# Designing an antibody Fv against a Lacticaseibacillus Xre-family regulator

The target is an Xre-family transcriptional regulator from Lacticaseibacillus.

Target sequence: MLLSGEQIKQLRNARRISQVDLSRATGLSASLISSYEAGTRNVTQEASDKIAIAFNGITPINPAERTQTADLDDDKTLVKMNGIPLMPAEKALLKALAKAMLDQRK

Starting Fv, numbered sequentially along each chain: VH: QVQLQQWGAGLLKPSETLSLTCAVYGGSFTEYIDSWIRQPPGKGLEWIGEIHSSGEPDYNPSLKSRVTMSVDTSKNQFSLKVSSVTAADTAVYFCARLDVDDPSKYVWGKGTTVTVSS VL: QSVLTQPPSASGTPGQRVSISCSGSSSNIGGNAVWWYQQLPGTAPKLLIFQNNKRPSGVPDRFSGSKSGTSASLAISGLRSEDEADYYCAAFDDDLDMQVFGTGTKVTVL

Predicted complex (target, then binder):
């Protein structure tokens, strides 16, 4: 099934990720993703397949709070997984997911 | 209200480099596409190219070898350079910003008249 | 040859309906959304219709867009003197890999 630009925008917003984040997950340029979402270009089948695979591969973060506390919104907080520091874009994705989970509690 | 203000040198000699800057005032943008479009005297519109807020450009293939665009997100500005100008580059140059999250908010600058002398 | 072809002019009296055609191909209008711009004399273009048939806030509902096959149409119902302007269609062209504009239509209110 061919995704529309509107569907891409809805799916991306539901996951609270940026177009740059989706660009990294798909290998498509952020410019191209923006053109799809703005409706200036139609989505190709190849691009649709890459985007669909990327959305299926984005795993929700665990809502459970950690025993040690850190503030993800503090730019000075270093975030690691398995001893590896997260890149700024990876930290931004985690912030977006955490905000979505917090919004749902309201 | 979103407003675009553009500036740059309006009179050039052949072989010089055209350099234009556009600043965006108002609004709140997360993802956007900034474009340059030109209109020769008495003629229609020609797309020069566009640049995504990430800095990724796309250029009109017939102009690509002479065109460079950039975006400065910290200053909310974007720019156009066209090298090796000729009389054929004489036109009014418009900048425009497309809000990817709300395409109904596609705002154009007032234009800069550029004349390439003989 | 221009990629998107519009009639060079259209005219009507106040209150009439005026339609502007935009003829393209499968590589542009046939595959991609059509946008319309209004350019009042001496001013910059302004977005009038986006994504074939959607109106920005502030654009009167007497302006409407439609698309069928490789052609698009802008209709102005209830024509007013302030509608006297140049009108351009636009679409991305997949073969040329660029945004293309129509040849433009000058609307005159008689």
């Amino acid at each position: 099934m061919l995704l529309s630009g509107e569907q891409i925008k809805q799916l991306r917003n539901a996951r609270r990720i940026s177009q740059v984040d989706l660009s990294r997950a798909t290998g498509l340029s952020a410019s191209l993703i923006s053109s799809y979402e703005a409706g200036t270009r139609n989505v190709t089948q190849e691009a649709s397949d890459k985007i669909a695979i990327a959305f299926n591969g984005i795993t929700p973060i665990n809502p459970a709070e950690r025993t040690q506390t850190a503030d993800l919104d503090d730019d000075k907080t270093l975030v690691k997984m398995n001893g590896i520091p997260l890149m700024p874009a990876e930290k931004a994705l985690l912030k977006a997911l955490a905000k979505a989970m917090l919004d749902q509690r309201k | 209200q979103v407003q675009l203000q553009q500036w740059g040198a309006g009179l050039l000699k052949p072989s010089e480099t055209l350099s234009l800057t556009c600043a965006v005032y108002g609004g709140s943008f997360t993802e956007y596409i900034d474009s340059w479009i030109r209109q020769p005297p008495g003629k229609g519109l020609e797309w020069i190219g566009e640049i995504h807020s990430s800095g990724e450009p796309d250029y009109n293939p017939s102009l690509k070898s002479r065109v460079t665009m950039s975006v400065d997100t910290s200053k909310n500005q974007f720019s156009l350079k066209v090298s090796s100008v000729t009389a054929a580059d004489t036109a009014v140059y418009f900048c425009a910003r497309l809000d990817v999250d709300d395409p109904s908010k596609y705002v154009w600058g007032k234009g800069t008249t550029v004349t390439v002398s003989s | 040859q221009s990629v998107l072809t519009q009639p060079p002019s259209a005219s009507g009296t106040p209150g009439q309906r005026v339609s502007i055609s935009c003829s393209g191909s499968s590589s542009n209008i046939g595959g991609n959304a059509v946008w319309w711009y209004q350019q009042l004399p001496g001013t910059a273009p302004k977005l009038l219709i986006f994504q074939n048939n959607k109106r920005p806030s502030g654009v009167p509902d007497r302006f409407s867009g439609s698309k069928s096959g490789t052609s698009a149409s802008l209709a102005i119902s209830g024509l007013r003197s302030e509608d006297e302007a140049d009108y351009y269609c636009a679409a991305f062209d997949d073969d040329l890999d660029m945004q293309v504009f129509g040849t433009g239509t000058k609307v005159t209110v008689l």

All structures and binding outcomes here come from prediction, not measurement.

## CDR-H1 and the CDR3 loops

Step 1 makes heavy-chain Glu31Tyr, and the predicted interaction with the target benefits greatly. The starting Fv cannot be placed reliably on the target, whereas Tyr31 now lies against target Arg12 and Gln19 and hydrogen-bonds to the Gln19 backbone. Its ring probably gives these long side chains a broad surface to rest on. The mutation is kept.

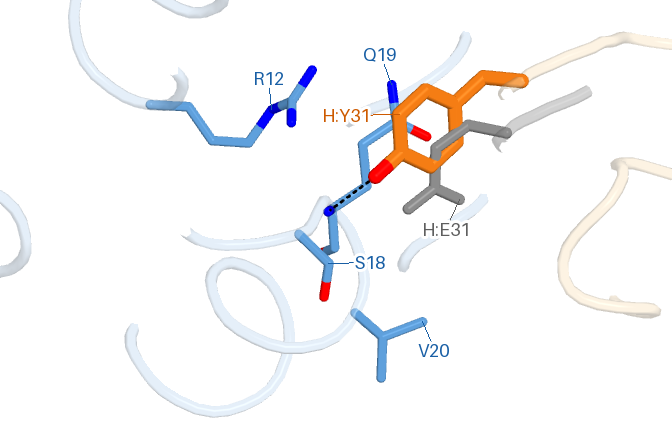
Heavy-chain Glu31Tyr near target Arg12 and Gln19, with the old side chain gray, the new one orange and target residues blue. Only one of the repeated predictions is pictured each time, with dashes for its possible hydrogen bonds; the text goes by what most predictions agree on, which may be fewer bonds.

Should heavy-chain Lys105Asn and light-chain Phe92Tyr be added, as in step 2, recognition of the target is predicted to improve. Tyr92 keeps phenylalanine's packing against target Arg41 and adds a hydrogen bond to it. Neither residue at heavy-chain 105 makes lasting contact, so the new hydroxyl is a plausible cause, though it is not tested alone. Both mutations carry forward.

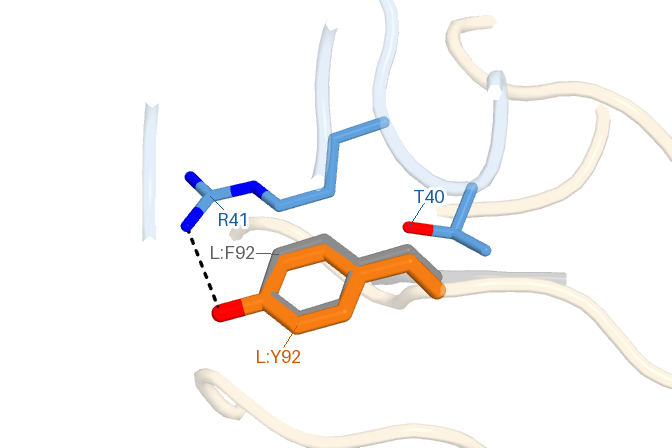
Light-chain Phe92Tyr beside target Thr40 and Arg41.

Step 3 models heavy-chain Asp101Gln with light-chain Tyr92Trp, which appear to leave binding about the same. Gln101 removes a negative charge near target Glu37 but loses the backbone hydrogen bond to target Lys9, which heavy-chain Val100 picks up. Trp92 packs against target Arg41 without hydrogen-bonding. Gains and losses may cancel, and neither mutation is kept.

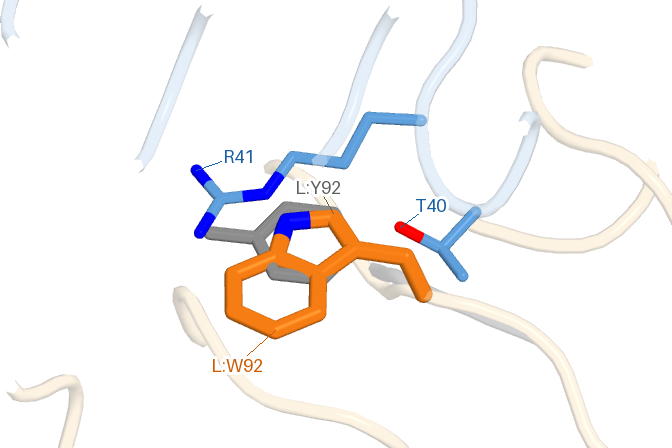
Light-chain Tyr92Trp beside target Thr40 and Arg41.

For step 4, light-chain Tyr92Ser, the direction of predicted binding is steeply downward from the best design so far. Serine hydrogen-bonds to the backbone of target Thr40 but gives up tyrosine's hold on Arg41. A new salt bridge from light-chain Asp94 to that arginine does not compensate, suggesting that the aromatic surface matters. Tyr92 stays.

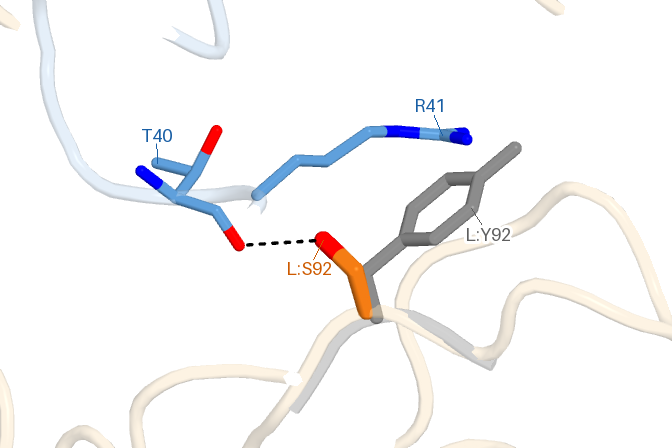
Light-chain Tyr92Ser near target Thr40 and Arg41, with the old binder laid onto the new pose.

## Around target Ala30 to Asn42, and Gln19

Step 5 combines heavy-chain Glu50Ser and Leu98Val with light-chain Gly31Leu, and the predicted consequence is weakened binding. The shorter heavy-chain residues lose glancing contacts with target Ser35, Ala38 and Thr40, while light-chain Leu31 keeps the backbone hydrogen bond to target Asn42. Heavy-chain Glu56 also loses a hydrogen bond to target Ser31, which may contribute. All three are dropped.

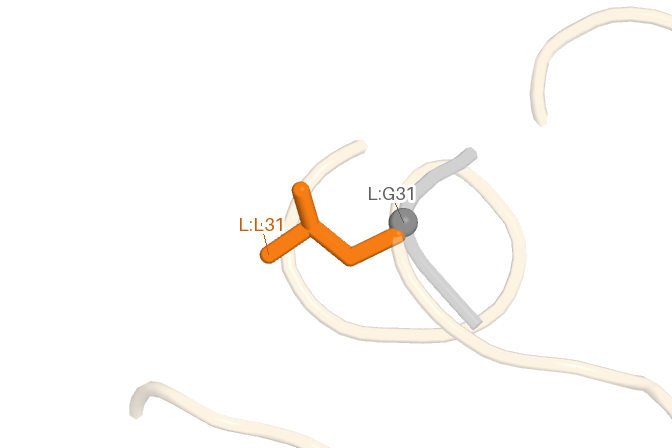
Light-chain Gly31Leu, with no target residue close enough to draw.

With heavy-chain Ile33Val and Leu98Phe in step 6, the modelled interaction suffers badly. Val33 loses a light touch on the target helix. Phe98 settles against target Ala38, but heavy-chain Val100 comes away from target Glu37 and Ala38, so the bulkier ring may be displacing a useful neighbour. The pair is discarded.

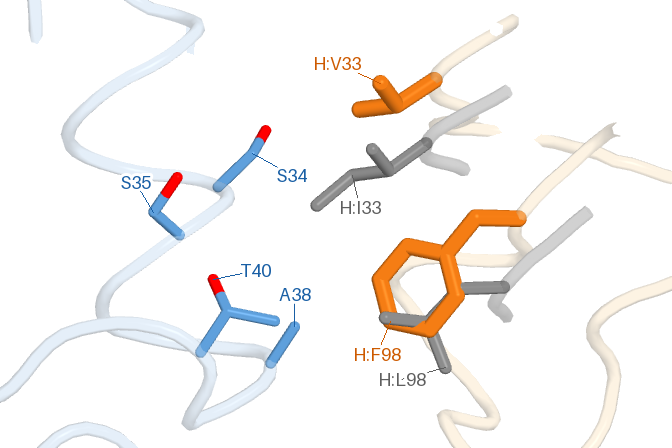
Heavy-chain Leu98Phe and Ile33Val with target Ser34, Ser35, Ala38 and Thr40.

Should heavy-chain Ser104Gly be made, as in step 7, predicted recognition continues essentially unaltered. Neither residue makes lasting contact with the target, which fits the result. Ser104 stays.

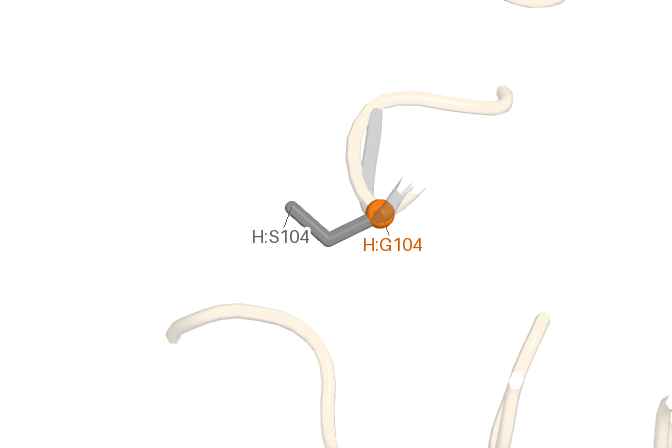
Heavy-chain Ser104Gly, with no target residue close enough to draw.

Step 8 models heavy-chain Tyr31Gln with light-chain Gly31Ala, which appear to impair binding severely. Glutamine packs against and hydrogen-bonds to target Gln19, but loses tyrosine's contacts with Arg12 and the Gln19 backbone. The alanine preserves the backbone bond to target Asn42, making the missing ring the likelier cause. Neither is kept.

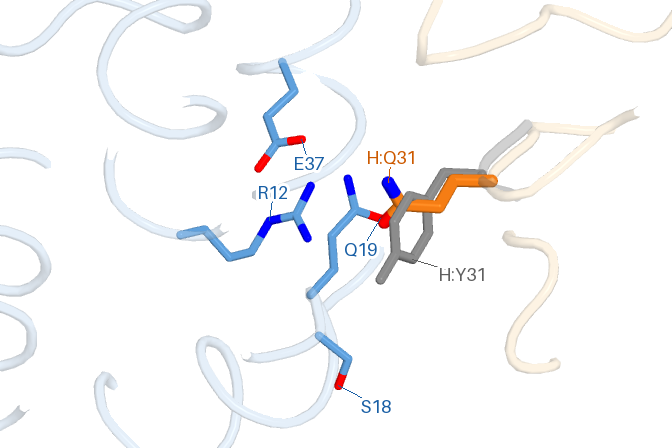
Heavy-chain Tyr31Gln with target Arg12, Ser18, Gln19 and Glu37.

For step 9, heavy-chain Tyr31Thr, Ser54Tyr and Val100Ile, predicted binding heads sharply downward. Ile100 adds contacts with target Lys9 and Ser34, and Tyr54 packs against target Val20 and Ala30 and bonds to the Ala30 and Ser31 backbone. However, Thr31 no longer reaches target Arg12, and heavy-chain Glu56 lets go of target Ser31. These losses seem to outweigh the gains, and the set is dropped.

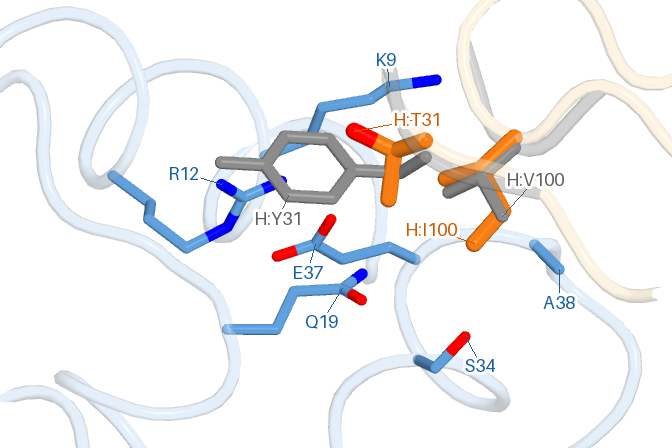
Heavy-chain Val100Ile and Tyr31Thr near target Lys9, Arg12, Gln19 and Glu37, with the old binder laid onto the new pose.

In step 10, the computed consequence of heavy-chain Glu56Ile with light-chain Gly31Leu and Gln51Asn is much weaker binding. Ile56 still rests against target Ala30 and Ser31 but cannot make glutamate's hydrogen bonds. The shorter Asn51 loses the bond to the target Ala38 backbone, while Leu31 retains its bond to target Asn42. Either polar loss could be responsible, and nothing is kept.

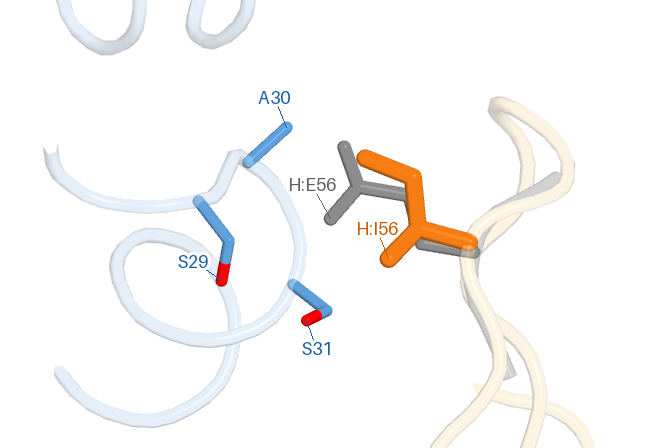
Heavy-chain Glu56Ile beside target Ser29, Ala30 and Ser31.

Step 11 makes light-chain Gln51Leu alone, and the predicted interaction suffers heavily. Leucine trades the hydrogen bond to the target Ala38 backbone for packing against Gly39, and heavy-chain Glu56 loses its packing against target Ser31. Together with step 10, this suggests that light-chain 51 needs both a polar tip and enough reach. Gln51 stays.

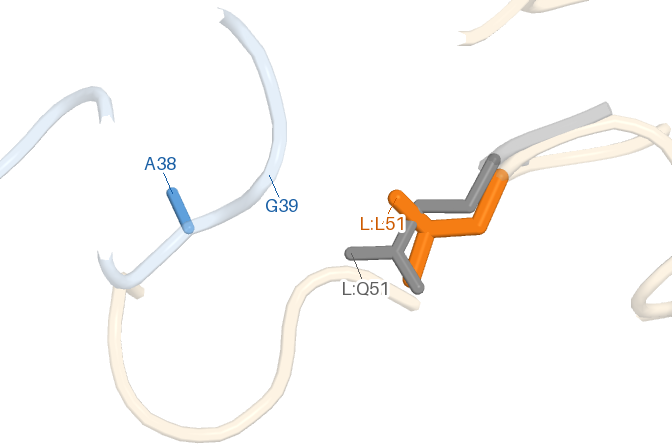
Light-chain Gln51Leu beside target Ala38 and Gly39.

## CDR-H1, CDR-H2 and CDR-L1

Should heavy-chain Tyr31His and Ser54Arg be made with light-chain Tyr92Ser, as in step 12, recognition is predicted to deteriorate greatly. The variant cannot be placed reliably, so its contacts are unknown. Removing the tyrosines that engage target Arg12, Gln19 and Arg41 is a plausible explanation. The best design so far remains that of step 2.

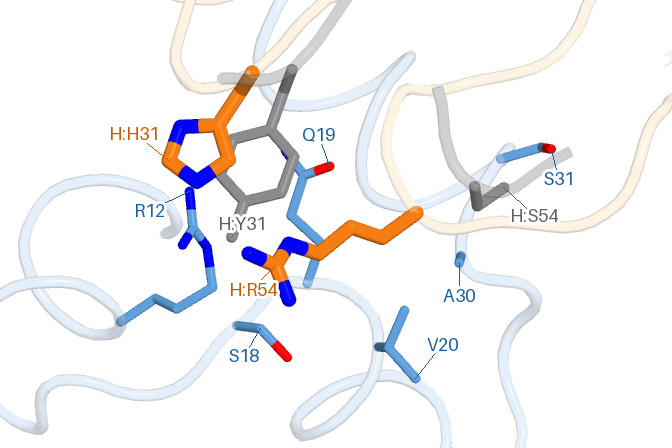
Heavy-chain Tyr31His and Ser54Arg with target Arg12, Gln19, Val20, Ala30 and Ser31.

Step 13 models light-chain Gly31Ala, Asn32Glu and Ala33Ser, which appear to enhance binding. Positions 31 and 32 keep their hydrogen bonds with target Asn42. Glu32 now also lies against the oppositely charged target Arg41, and Ser33 bonds to the backbone of target Gly39, which alanine only grazes. Both additions may help, though neither is isolated. All three mutations join the best design so far.

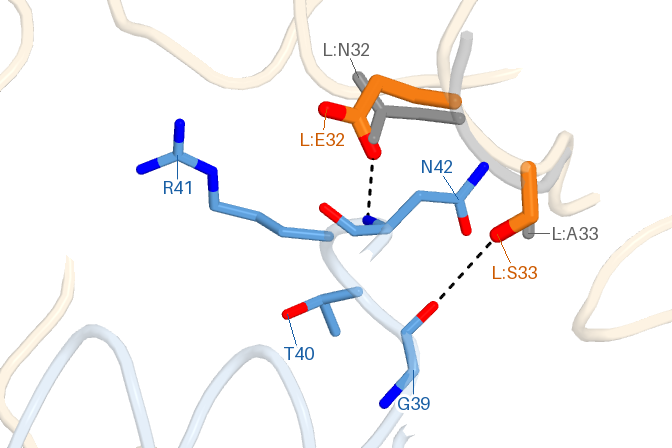
Light-chain Asn32Glu and Ala33Ser with target Gly39, Thr40, Arg41 and Asn42.

For step 14, heavy-chain Tyr31Glu and Pro103Ile, the predicted direction is far downward. Ile103 contacts target Ala38 as proline does, but Glu31 loses target Arg12 and only brushes Gln19. Heavy-chain His52 and Val100 also lose some packing. The result mirrors step 1, pointing to the lost tyrosine, and both mutations are dropped.

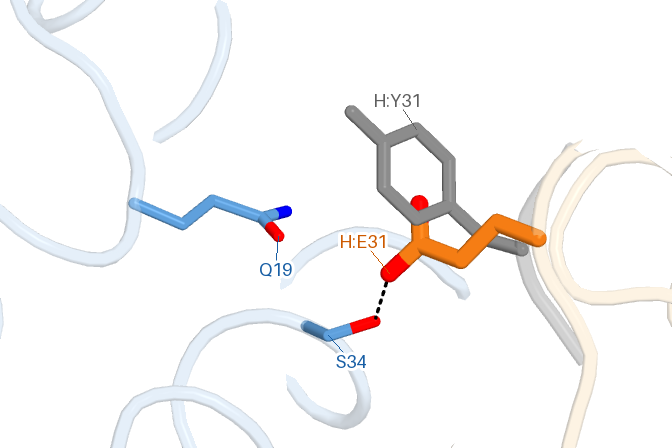
Heavy-chain Tyr31Glu near target Gln19 and Ser34, with the old binder laid onto the new pose.

In step 15, the expected consequence of heavy-chain Tyr31Asn alone is greatly weakened binding. Asparagine still touches target Gln19 but loses the bond to its backbone and the packing against Arg12. New heavy-chain contacts with target Ser34 and Gln19 do not make up for this, so a small amide seems a poor substitute for the ring. Tyr31 stays.

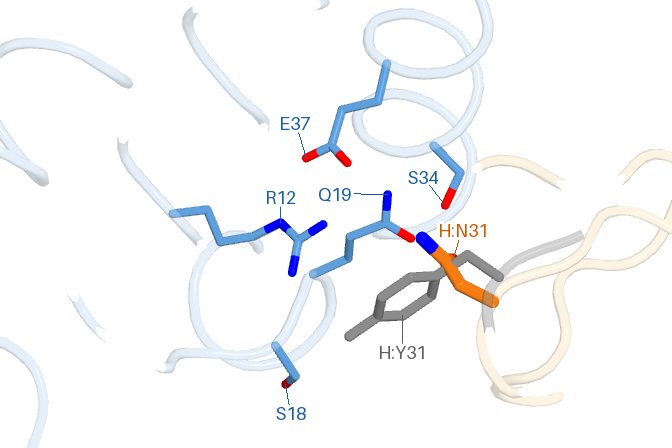
Heavy-chain Tyr31Asn with target Arg12, Gln19 and Ser34.

With heavy-chain Ser54Arg and Asp58Gly plus light-chain Ser33Thr in step 16, the predicted interaction is largely unaffected. Threonine, also bearing a hydroxyl, keeps the bond to the target Gly39 backbone. Arg54 reaches target Val20, and light-chain Glu32 forms a salt bridge with target Arg41. Perhaps offsetting this, Gly58 loses a faint contact with target Ser31, and heavy-chain Glu56 leaves target Ala30. None is adopted.

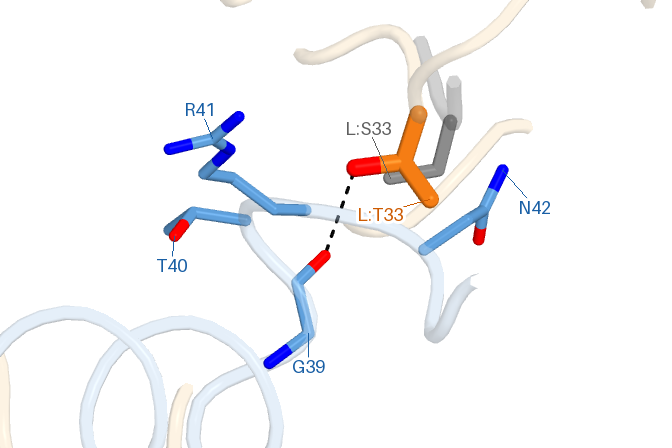
Light-chain Ser33Thr with target Gly39, Thr40, Arg41 and Asn42.

Should heavy-chain His52Tyr and light-chain Glu32Tyr be made, as in step 17, predicted recognition deteriorates sharply. Beforehand, His52 fits against target Ser31 and Ser34 and hydrogen-bonds to the latter, while Glu32 engages target Arg41 and Asn42. The tyrosines may be too bulky, but no dependable complex emerges to show whether either is. Both are discarded.

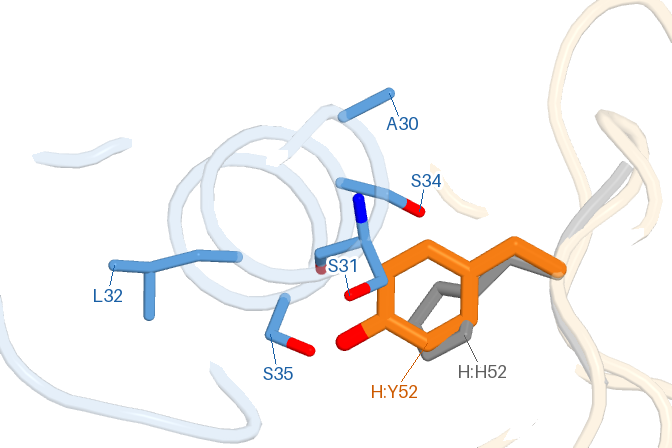
Heavy-chain His52Tyr near target Ser31, Ser34 and Ser35, with the variant laid onto the earlier design's pose.

In step 18, the modelled consequence of heavy-chain Glu56Asn with light-chain Ser33Ala and Asp94Leu is weakened binding. Asn56 only skims target Ala30 and Ser31, and Ala33 loses the bond to target Gly39. Position 94 has marginal contact with target Arg41 either way, so the lost hydrogen bonds are the likelier cause. The mutations are not kept.

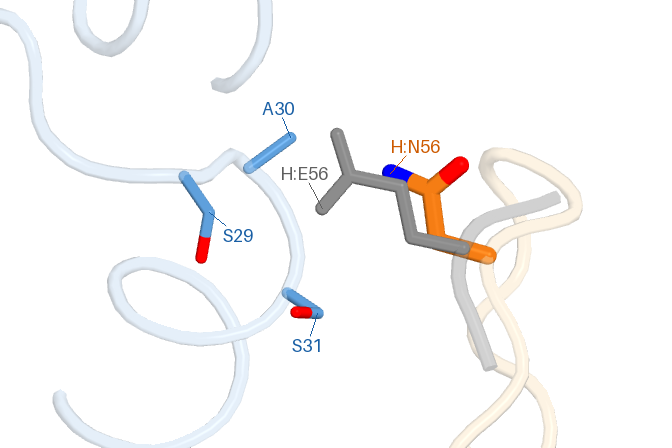
Heavy-chain Glu56Asn beside target Ser29, Ala30 and Ser31.

## The whole interface

The best design overall comes from step 13 and is predicted to bind far better than the start. It carries heavy-chain Glu31Tyr and Lys105Asn, and light-chain Gly31Ala, Asn32Glu, Ala33Ser and Phe92Tyr.

Final Fv: VH: QVQLQQWGAGLLKPSETLSLTCAVYGGSFTYYIDSWIRQPPGKGLEWIGEIHSSGEPDYNPSLKSRVTMSVDTSKNQFSLKVSSVTAADTAVYFCARLDVDDPSNYVWGKGTTVTVSS VL: QSVLTQPPSASGTPGQRVSISCSGSSSNIGAESVWWYQQLPGTAPKLLIFQNNKRPSGVPDRFSGSKSGTSASLAISGLRSEDEADYYCAAYDDDLDMQVFGTGTKVTVL

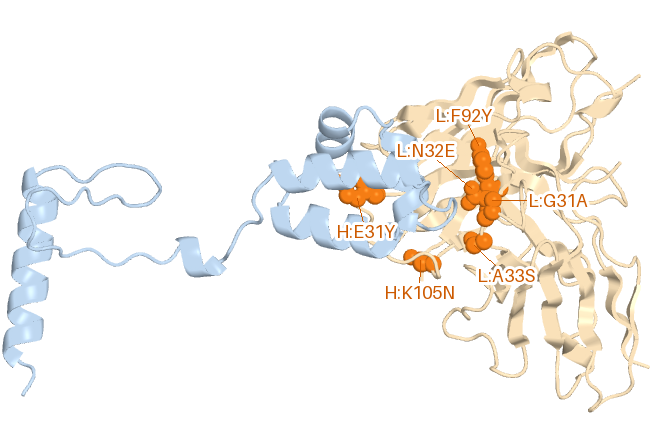
The final complex, with the target pale blue, the binder pale orange and side chains that differ from the start as orange spheres.

The predictions favor aromatic rings against the target's arginines: tyrosine at heavy-chain 31 for Arg12 and nearby Gln19, and tyrosine or possibly tryptophan at light-chain 92 for Arg41. In the final model Tyr92 packs without its earlier hydrogen bond, again suggesting that the ring matters most.

Elsewhere they favor polar side chains that reach the target's backbone and serines: heavy-chain Glu56 at target Ala30 and Ser31, heavy-chain His52 at target Ser34, light-chain Gln51 at target Ala38, a small hydroxyl residue at light-chain 33 for target Gly39, and light-chain Glu32 beside target Arg41 and Asn42. Of these positions, only light-chain 51 is tested alone.

They argue against shrinking either aromatic residue, shortening heavy-chain Glu56 or light-chain Gln51 or making them hydrophobic, and adding bulk that may pull heavy-chain Glu56 or Val100 off the target.